# Side-chain replacements in a minibinder against YdgT

The binder covered a mostly helical surface of the transcription modulator YdgT from Atlantibacter, where aromatic and aliphatic side chains lay among charged ones, next to the end of the target chain. Nothing was assayed: all structures and all effects on binding were a model's predictions.

Target sequence: MTVQDYLFKFRKINSLESLEKLFDHLNYSLDESEEIINMYRAADHRRAELVSGGRLFDLGQVPKTVWRFVQ

Starting minibinder, 79 residues: SRRIARKTEELSALARRDYNGFAAEIKSIIAATKDPNKREYLEMKLDAVLFKGEAARSGGPEAIRNVKTALQRFVKLAQ

The two are predicted to dock like this:
């Protein structure tokens, strides 16, 4: 699955609490590094959307100032 | 795993005790990460991890929790 594919999965989730539960599950279950990193990048992106009031951004378009609120 | 949790606690304590040693250890973990996809991602997160480590030196329980969350993910990926 690509970064965009994981982002579509994460966009069905509208709370950070539920997102972190799915992230933790995938982080323990995925084995391939490319898959893990694609998942990590998508999770970071969805965290940025959720801390921005649920505003959607295209990949690579999250404003730099948002990232200080993500972790 | 217990190993990840132990390393996370060690790094968090190191950030409070010896920030320069903490920064050096984080950079060493990145340099020792052989997978190029994981290393590239961790290099992107370096500044955020160092910032949270610095904030945890004088911060309260929330700042400590924030750096531990970041460190746990960092250590998990780097193994």
């Amino acid at each position: 699955m690509t970064v965009q594919d994981y982002l579509f999965k994460f966009r069905k989730i509208n709370s950070l609490e539920s997102l972190e539960k799915l992230f933790d599950h995938l982080n323990y279950s995925l084995d391939e590094s490319e898959e893990i990193i694609n998942m990590y990048r998508a999770a970071d992106h969805r965290r940025a959307e959720l801390v921005s009031g649920g505003r959607l951004f295209d990949l690579g378009q999250v404003p730099k100032t948002v990232w200080r609120f993500v972790q | 795993s217990r190993r990840i949790a132990r390393k996370t606690e060690e790094l968090s304590a190191l950030a409070r005790r010896d920030y320069n040693g903490f920064a050096a250890e984080i950079k060493s973990i990145i340099a020792a990460t052989k997978d190029p996809n994981k290393r590239e991602y961790l290099e992107m997160k370096l500044d955020a991890v160092l910032f949270k480590g610095e904030a945890a030196r004088s911060g309260g329980p929330e700042a400590i929790r924030n750096v531990k969350t970041a460190l746990q993910r960092f250590v998990k990926l780097a193994q």

The starting binder faced the target with helices 3 and 4. Each design was made from the best one so far, called the incumbent, and compared with it.

## 1. Positions 1, 35 and 37

The first design changed serine 1 to valine, aspartate 35 to tyrosine and asparagine 37 to isoleucine. In the binder's loops, Ser1 had no stable contact and Asp35 hydrogen-bonded to target Ser33; Asn37, on helix 3, grazed target Ser33, Glu34 and Ile37.

The design ranked worse and was set aside. The model could not place it reliably. Losing small polar side chains at the interface edge may have been responsible, but no replacement was tested alone.

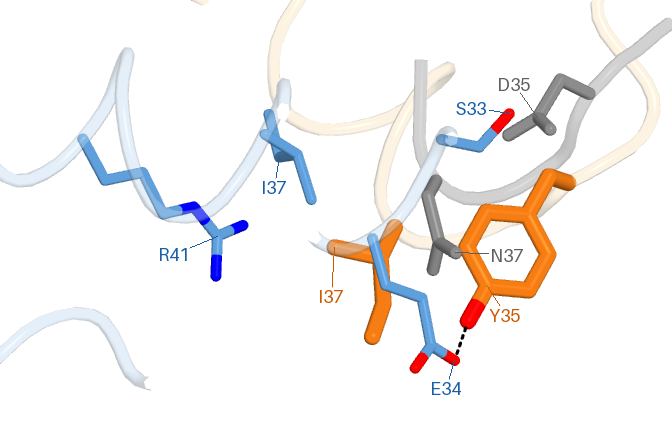
Asparagine 37 to isoleucine and aspartate 35 to tyrosine, with old side chains gray, new ones orange, and target Ser33, Glu34, Ile37 and Arg41 blue. In every panel, a dashed line is a polar contact in that particular model; a bond that most other predictions lack is treated as absent in the text.

## 2. Position 48

Changing alanine 48 to leucine enlarged a helix 3 residue that had no lasting contact with the target. Predicted binding was weaker, so alanine stayed. Leucine found no steady partner either, and the binder sat differently on the target, suggesting that the original arrangement had little room for bulk here.

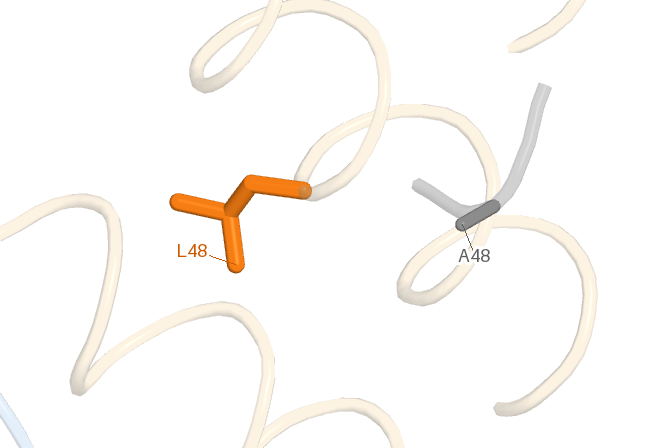
Alanine 48 to leucine, with the old binder superimposed on the new pose.

## 3. Positions 37, 38 and 73

This design combined asparagine 37 to valine, lysine 38 to glutamine and arginine 73 to glutamine. Binder Asn37 only brushed the target, while Lys38 rested against target Ser33 and Ile37. On helix 4, Arg73 formed a salt bridge with target Glu20, lay against target Phe23 and hydrogen-bonded to the backbone of target Gln71.

By the model, the design was far less likely to bind, and it was dropped. No dependable pose emerged. Loss of the arginine's charge pairing was a plausible cause, though not an isolated one.

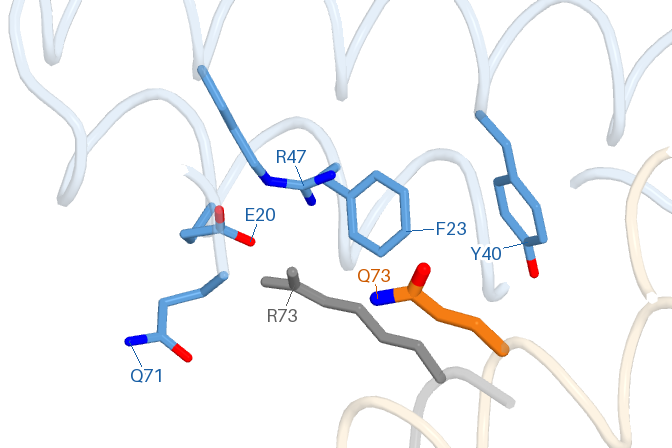
Arginine 73 to glutamine, with target Glu20, Phe23, Tyr40, Arg47 and Gln71.

## 4. Position 52

The replacement of lysine 52 to asparagine altered a helix 3 residue that leaned on target Gln71. The design ranked better and became the incumbent. Asn52 hardly reached that glutamine, so added contact did not explain the gain. A shorter, uncharged side chain may have been easier to accommodate beside the target's tail.

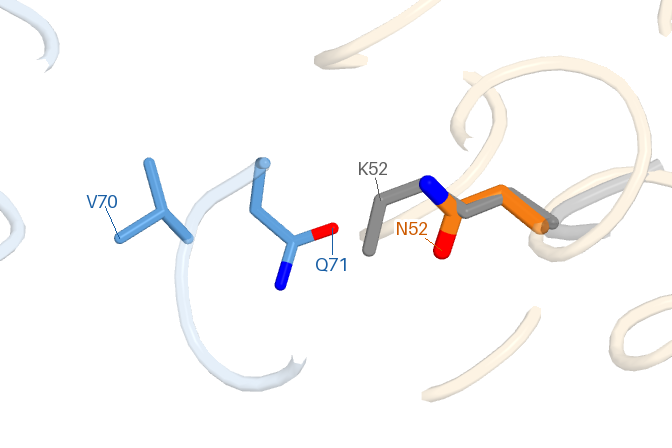
Lysine 52 to asparagine, with target Val70 and Gln71.

## 5. Position 73

Next came arginine 73 to lysine. In the incumbent, the arginine paired with target Glu20 and sat near the like charge of target Arg47. Predicted binding was essentially unchanged, and arginine was retained.

Lys73 paired with target Asp44 instead, lay against target Phe23 and Tyr40, and bonded to the backbone of target Gln71. Other contacts were both gained and lost. One salt bridge had apparently substituted for another.

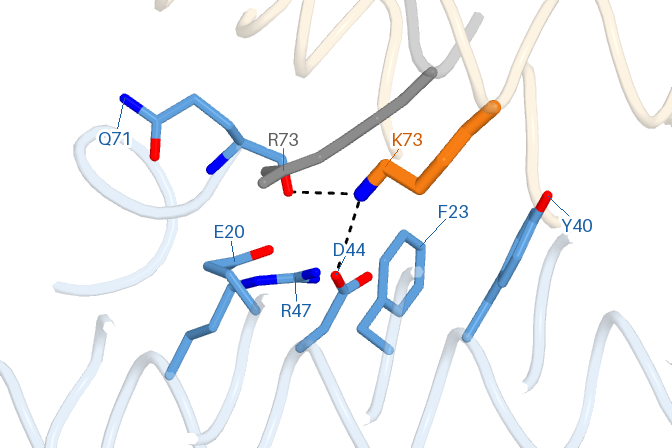
Arginine 73 to lysine, with target Glu20, Phe23, Tyr40, Asp44, Arg47 and Gln71.

## 6. Position 38

On helix 3, lysine 38 to tryptophan replaced a side chain lying across target Ser33 and Ile37. It was predicted to diminish binding greatly and was not kept.

Trp38 hydrogen-bonded to target Ser33 and covered target Ile36, Ile37 and Tyr40. Further contacts appeared elsewhere, but binder Tyr41, Asn66 and Lys76 lost their packing against target Ile37, Gln71 and Asn27, respectively. The large, rigid ring probably made its contacts at the expense of the overall fit.

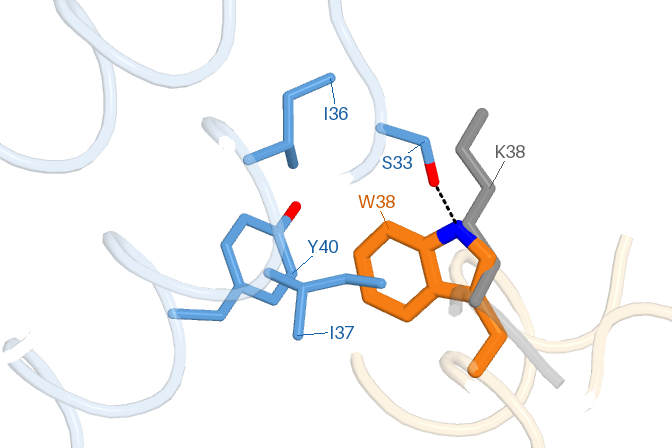
Lysine 38 to tryptophan, with target Ser33, Ile36, Ile37 and Tyr40.

## 7. Positions 40, 45 and 69

The replacements were glutamate 40 to serine, lysine 45 to glycine and threonine 69 to isoleucine. Binder Lys45 formed a salt bridge with target Asp44, whereas Glu40 and Thr69 only skimmed target Arg41 and Gln71, respectively.

The design ranked far worse, leaving the incumbent in place. Ser40 remained marginal, Gly45 and Ile69 held no contacts, and binder Arg73 lost its bridge to target Glu20. Glycine was the likeliest cause, since it removed a charge pair and tends to destabilize helices, but it was not tested separately.

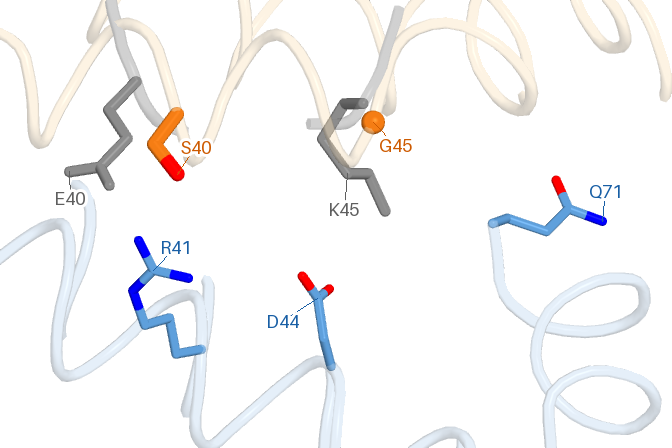
Lysine 45 to glycine and glutamate 40 to serine, with target Arg41, Asp44 and Gln71.

## 8. Position 48

Changing alanine 48 to serine added a hydroxyl to a residue with no steady partner. This was predicted to boost binding, and the design became the incumbent.

Ser48 hydrogen-bonded to the backbone of target Val70, and binder Lys45 gained a bond to the backbone of target Gln71. Unlike leucine, serine seemed small enough to fit beside the target's tail while satisfying an exposed backbone group.

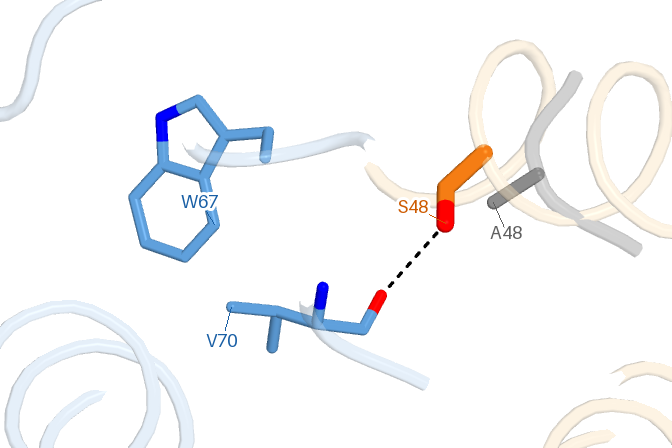
Alanine 48 to serine, with target Trp67 and Val70.

## 9. Positions 37, 38 and 51

Helix 3 received asparagine 37 to aspartate, lysine 38 to glutamine and phenylalanine 51 to aspartate. Binder Asn37 lay at the fringe, Lys38 met target Ser33 and Ile37, and Phe51 rested on target Arg68.

The design ranked about level and was not adopted. Asp37 touched target Ile37 and formed a salt bridge with target Arg41, Gln38 bonded to target Ser33, and Asp51 had no partner. New polar contacts may have offset lost packing. Because Gln38 was tolerated here, it seemed a less likely cause of the result in design 3.

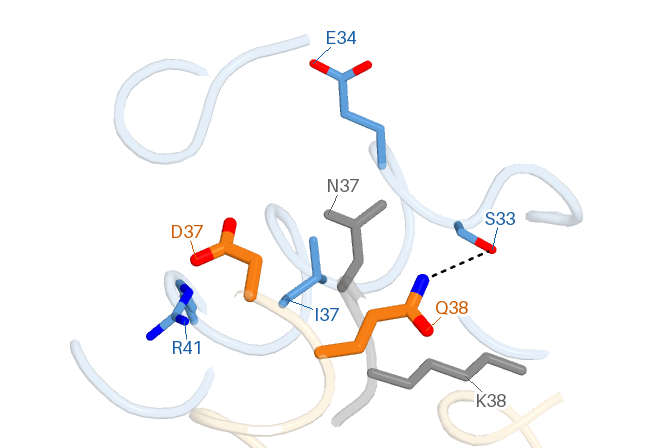
Asparagine 37 to aspartate and lysine 38 to glutamine, with target Ser33, Glu34, Ile37 and Arg41.

## 10. Position 51

Made alone, phenylalanine 51 to aspartate removed the ring that lay on target Arg68. Predicted binding scarcely moved, and phenylalanine stayed. Asp51 formed no salt bridge with the arginine, and binder Lys45 lost its bond to the backbone of target Gln71. Neither that bond nor the ring appeared essential.

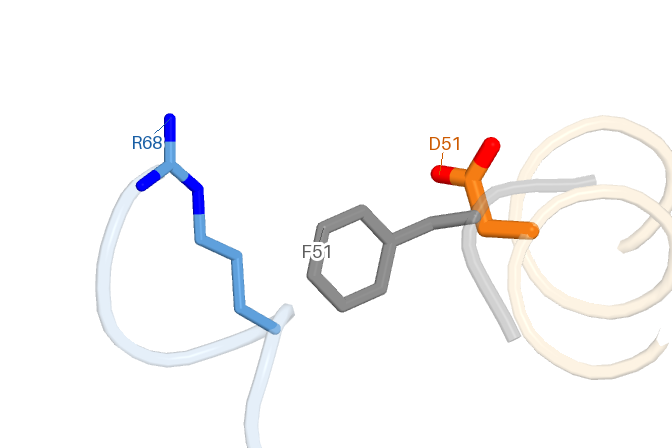
Phenylalanine 51 to aspartate, with target Arg68.

## 11. Positions 38 and 52

This design paired lysine 38 to isoleucine with asparagine 52 to alanine. The lysine contacted target Ser33 and Ile37, and the asparagine grazed target Val70 and Gln71.

The pair was predicted to improve binding and was carried forward. Ile38 kept the lysine's partners, while Ala52 had none. A compact hydrophobic side chain plausibly suited target Ile37, although this design could not apportion the gain.

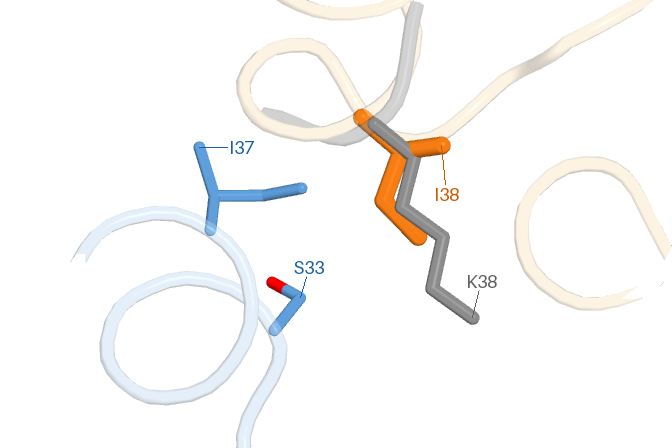
Lysine 38 to isoleucine, with target Ser33 and Ile37.

## 12. Positions 41, 51 and 73

Here the replacements were tyrosine 41 to serine, phenylalanine 51 to isoleucine and arginine 73 to lysine. Binder Tyr41 lay against target Ile37, Tyr40 and Arg41 and hydrogen-bonded to target Asp44. Phe51 touched target Arg68, and Arg73 engaged target Glu20, Phe23 and Gln71.

Predicted binding was far weaker, and the design was discarded without a trustworthy pose. As Lys73 and loss of the Phe51 ring had each been tolerated earlier, removal of the tyrosine was the probable cause: serine could not span the same surface.

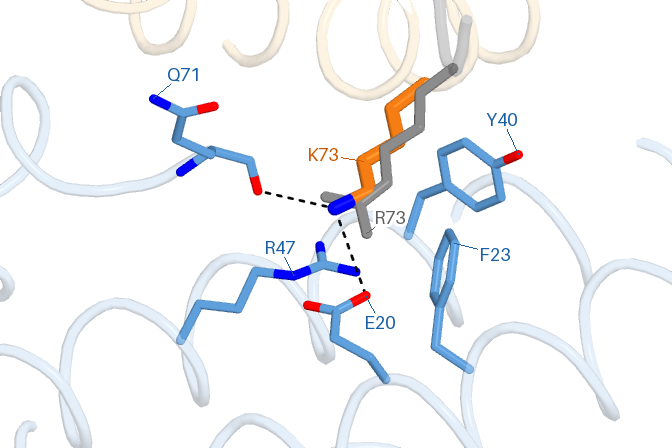
Arginine 73 to lysine, with target Glu20, Phe23, Tyr40, Arg47 and Gln71.

## 13. Positions 38, 40 and 51

Isoleucine 38 to tryptophan was combined with glutamate 40 to tryptophan and phenylalanine 51 to glutamine. In the incumbent, Ile38 met target Ser33 and Ile37, Glu40 formed a salt bridge with target Arg41, and Phe51 lay on target Arg68.

The model judged the design much less likely to bind, so the incumbent stood. Its placement was too uncertain to assign contacts. Crowding by Trp38 would agree with design 6, though the other replacements may have contributed.

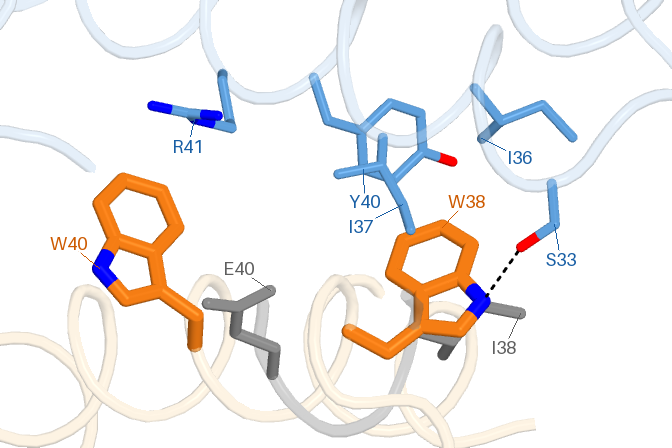
Isoleucine 38 to tryptophan and glutamate 40 to tryptophan, with target Ser33, Ile36, Ile37, Tyr40 and Arg41.

## 14. Position 38

Isoleucine 38 to lysine restored the starting residue where isoleucine touched target Ser33 and Ile37. It was predicted to impair binding and was not retained. Lysine reached the same partners, so the difference presumably lay in isoleucine's more rigid, nonpolar surface. The comparison indicated that Ile38 had contributed to the gain in design 11.

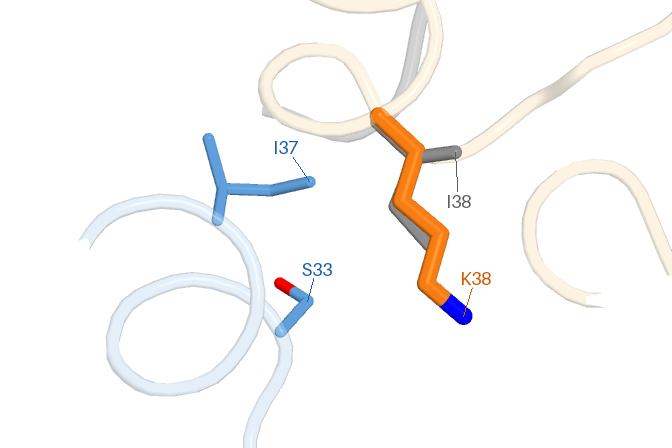
Isoleucine 38 to lysine, with target Ser33 and Ile37.

## 15. Positions 38, 40 and 77

Isoleucine 38 to lysine was next joined by glutamate 40 to aspartate and leucine 77 to valine. Binder Ile38 contacted target Ser33 and Ile37, Glu40 paired with target Arg41, and Leu77, on helix 4, pressed against target Ile37 and Tyr40.

The design ranked better and became the incumbent. Lys38 touched target Ile37, Asp40 only grazed target Arg41, and Val77 kept the leucine's partners. Binder Asn37 gained packing against target Ile37, and Lys45 now lay against target Asp44 and bonded to the backbone of target Val70, while Asp35 lost its bond to target Ser33.

Since Lys38 alone had ranked worse, the gain presumably required Asp40, Val77 or both. Shorter side chains may have let the helices settle closer to the target.

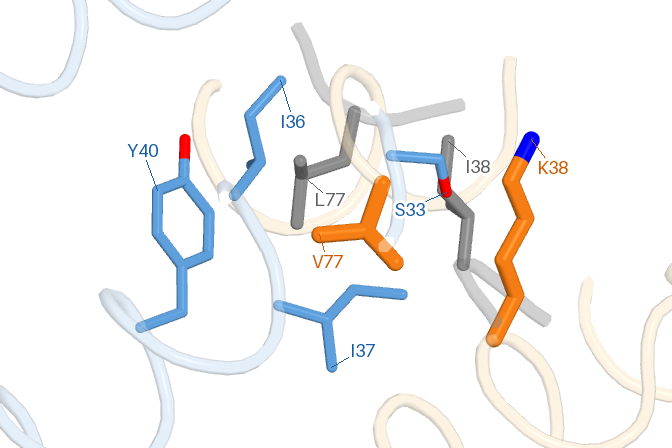
Leucine 77 to valine and isoleucine 38 to lysine, with target Ser33, Ile36, Ile37 and Tyr40.

## 16. Position 37

Asparagine 37 to serine shortened a binder residue that now rested on target Ile37 and hydrogen-bonded to target Arg41. Predicted binding was weaker, and asparagine stayed. Ser37 scarcely reached either partner, and binder Tyr41 lost its contact with target Ile37. Serine was probably too short to hold this edge of the interface.

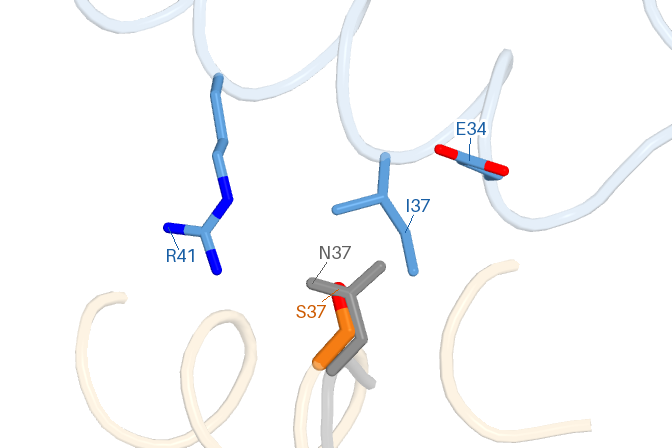
Asparagine 37 to serine, with target Glu34, Ile37 and Arg41.

## The best design and the target's preferences

Design 15 was the best overall and ranked far better than the start. Its net replacements were glutamate 40 to aspartate, alanine 48 to serine, lysine 52 to alanine and leucine 77 to valine, and its interface was predicted with confidence.

Final sequence: SRRIARKTEELSALARRDYNGFAAEIKSIIAATKDPNKRDYLEMKLDSVLFAGEAARSGGPEAIRNVKTALQRFVKVAQ

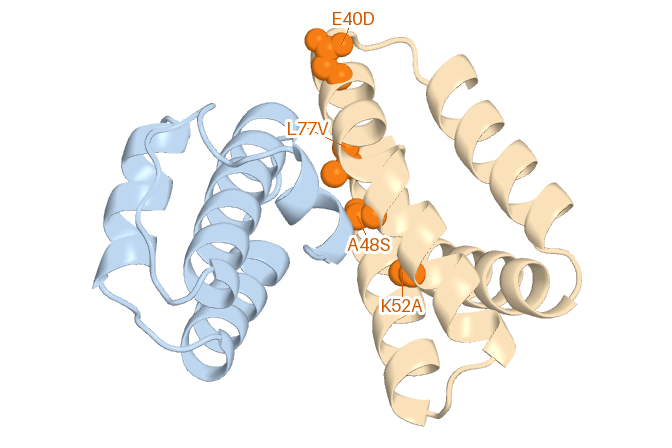
The final complex, with the target pale blue, the binder pale orange and side chains that differ from the start as orange spheres.

The predictions favored a binder that covered target Ile37 and Tyr40 with an aromatic Tyr41 and a modest aliphatic residue at position 77. Around this patch they favored positive charges, with Lys45 facing target Asp44 and either arginine or lysine at position 73 reaching an acidic partner. The need for the tyrosine and these charges was inferred from contacts and combined replacements.

At the edges, the model preferred a small hydrogen-bonding Ser48 against the backbone of target Val70, a short uncharged residue at binder position 52, and a polar residue at position 37 long enough to reach target Arg41. Isoleucine outranked lysine at binder position 38 in a direct comparison, although the best design carried lysine, and the ring at position 51 was dispensable. The predictions argued against tryptophan at 38, leucine at 48 and serine at 37, and against combinations that removed Tyr41, Lys45 or the charge at 73.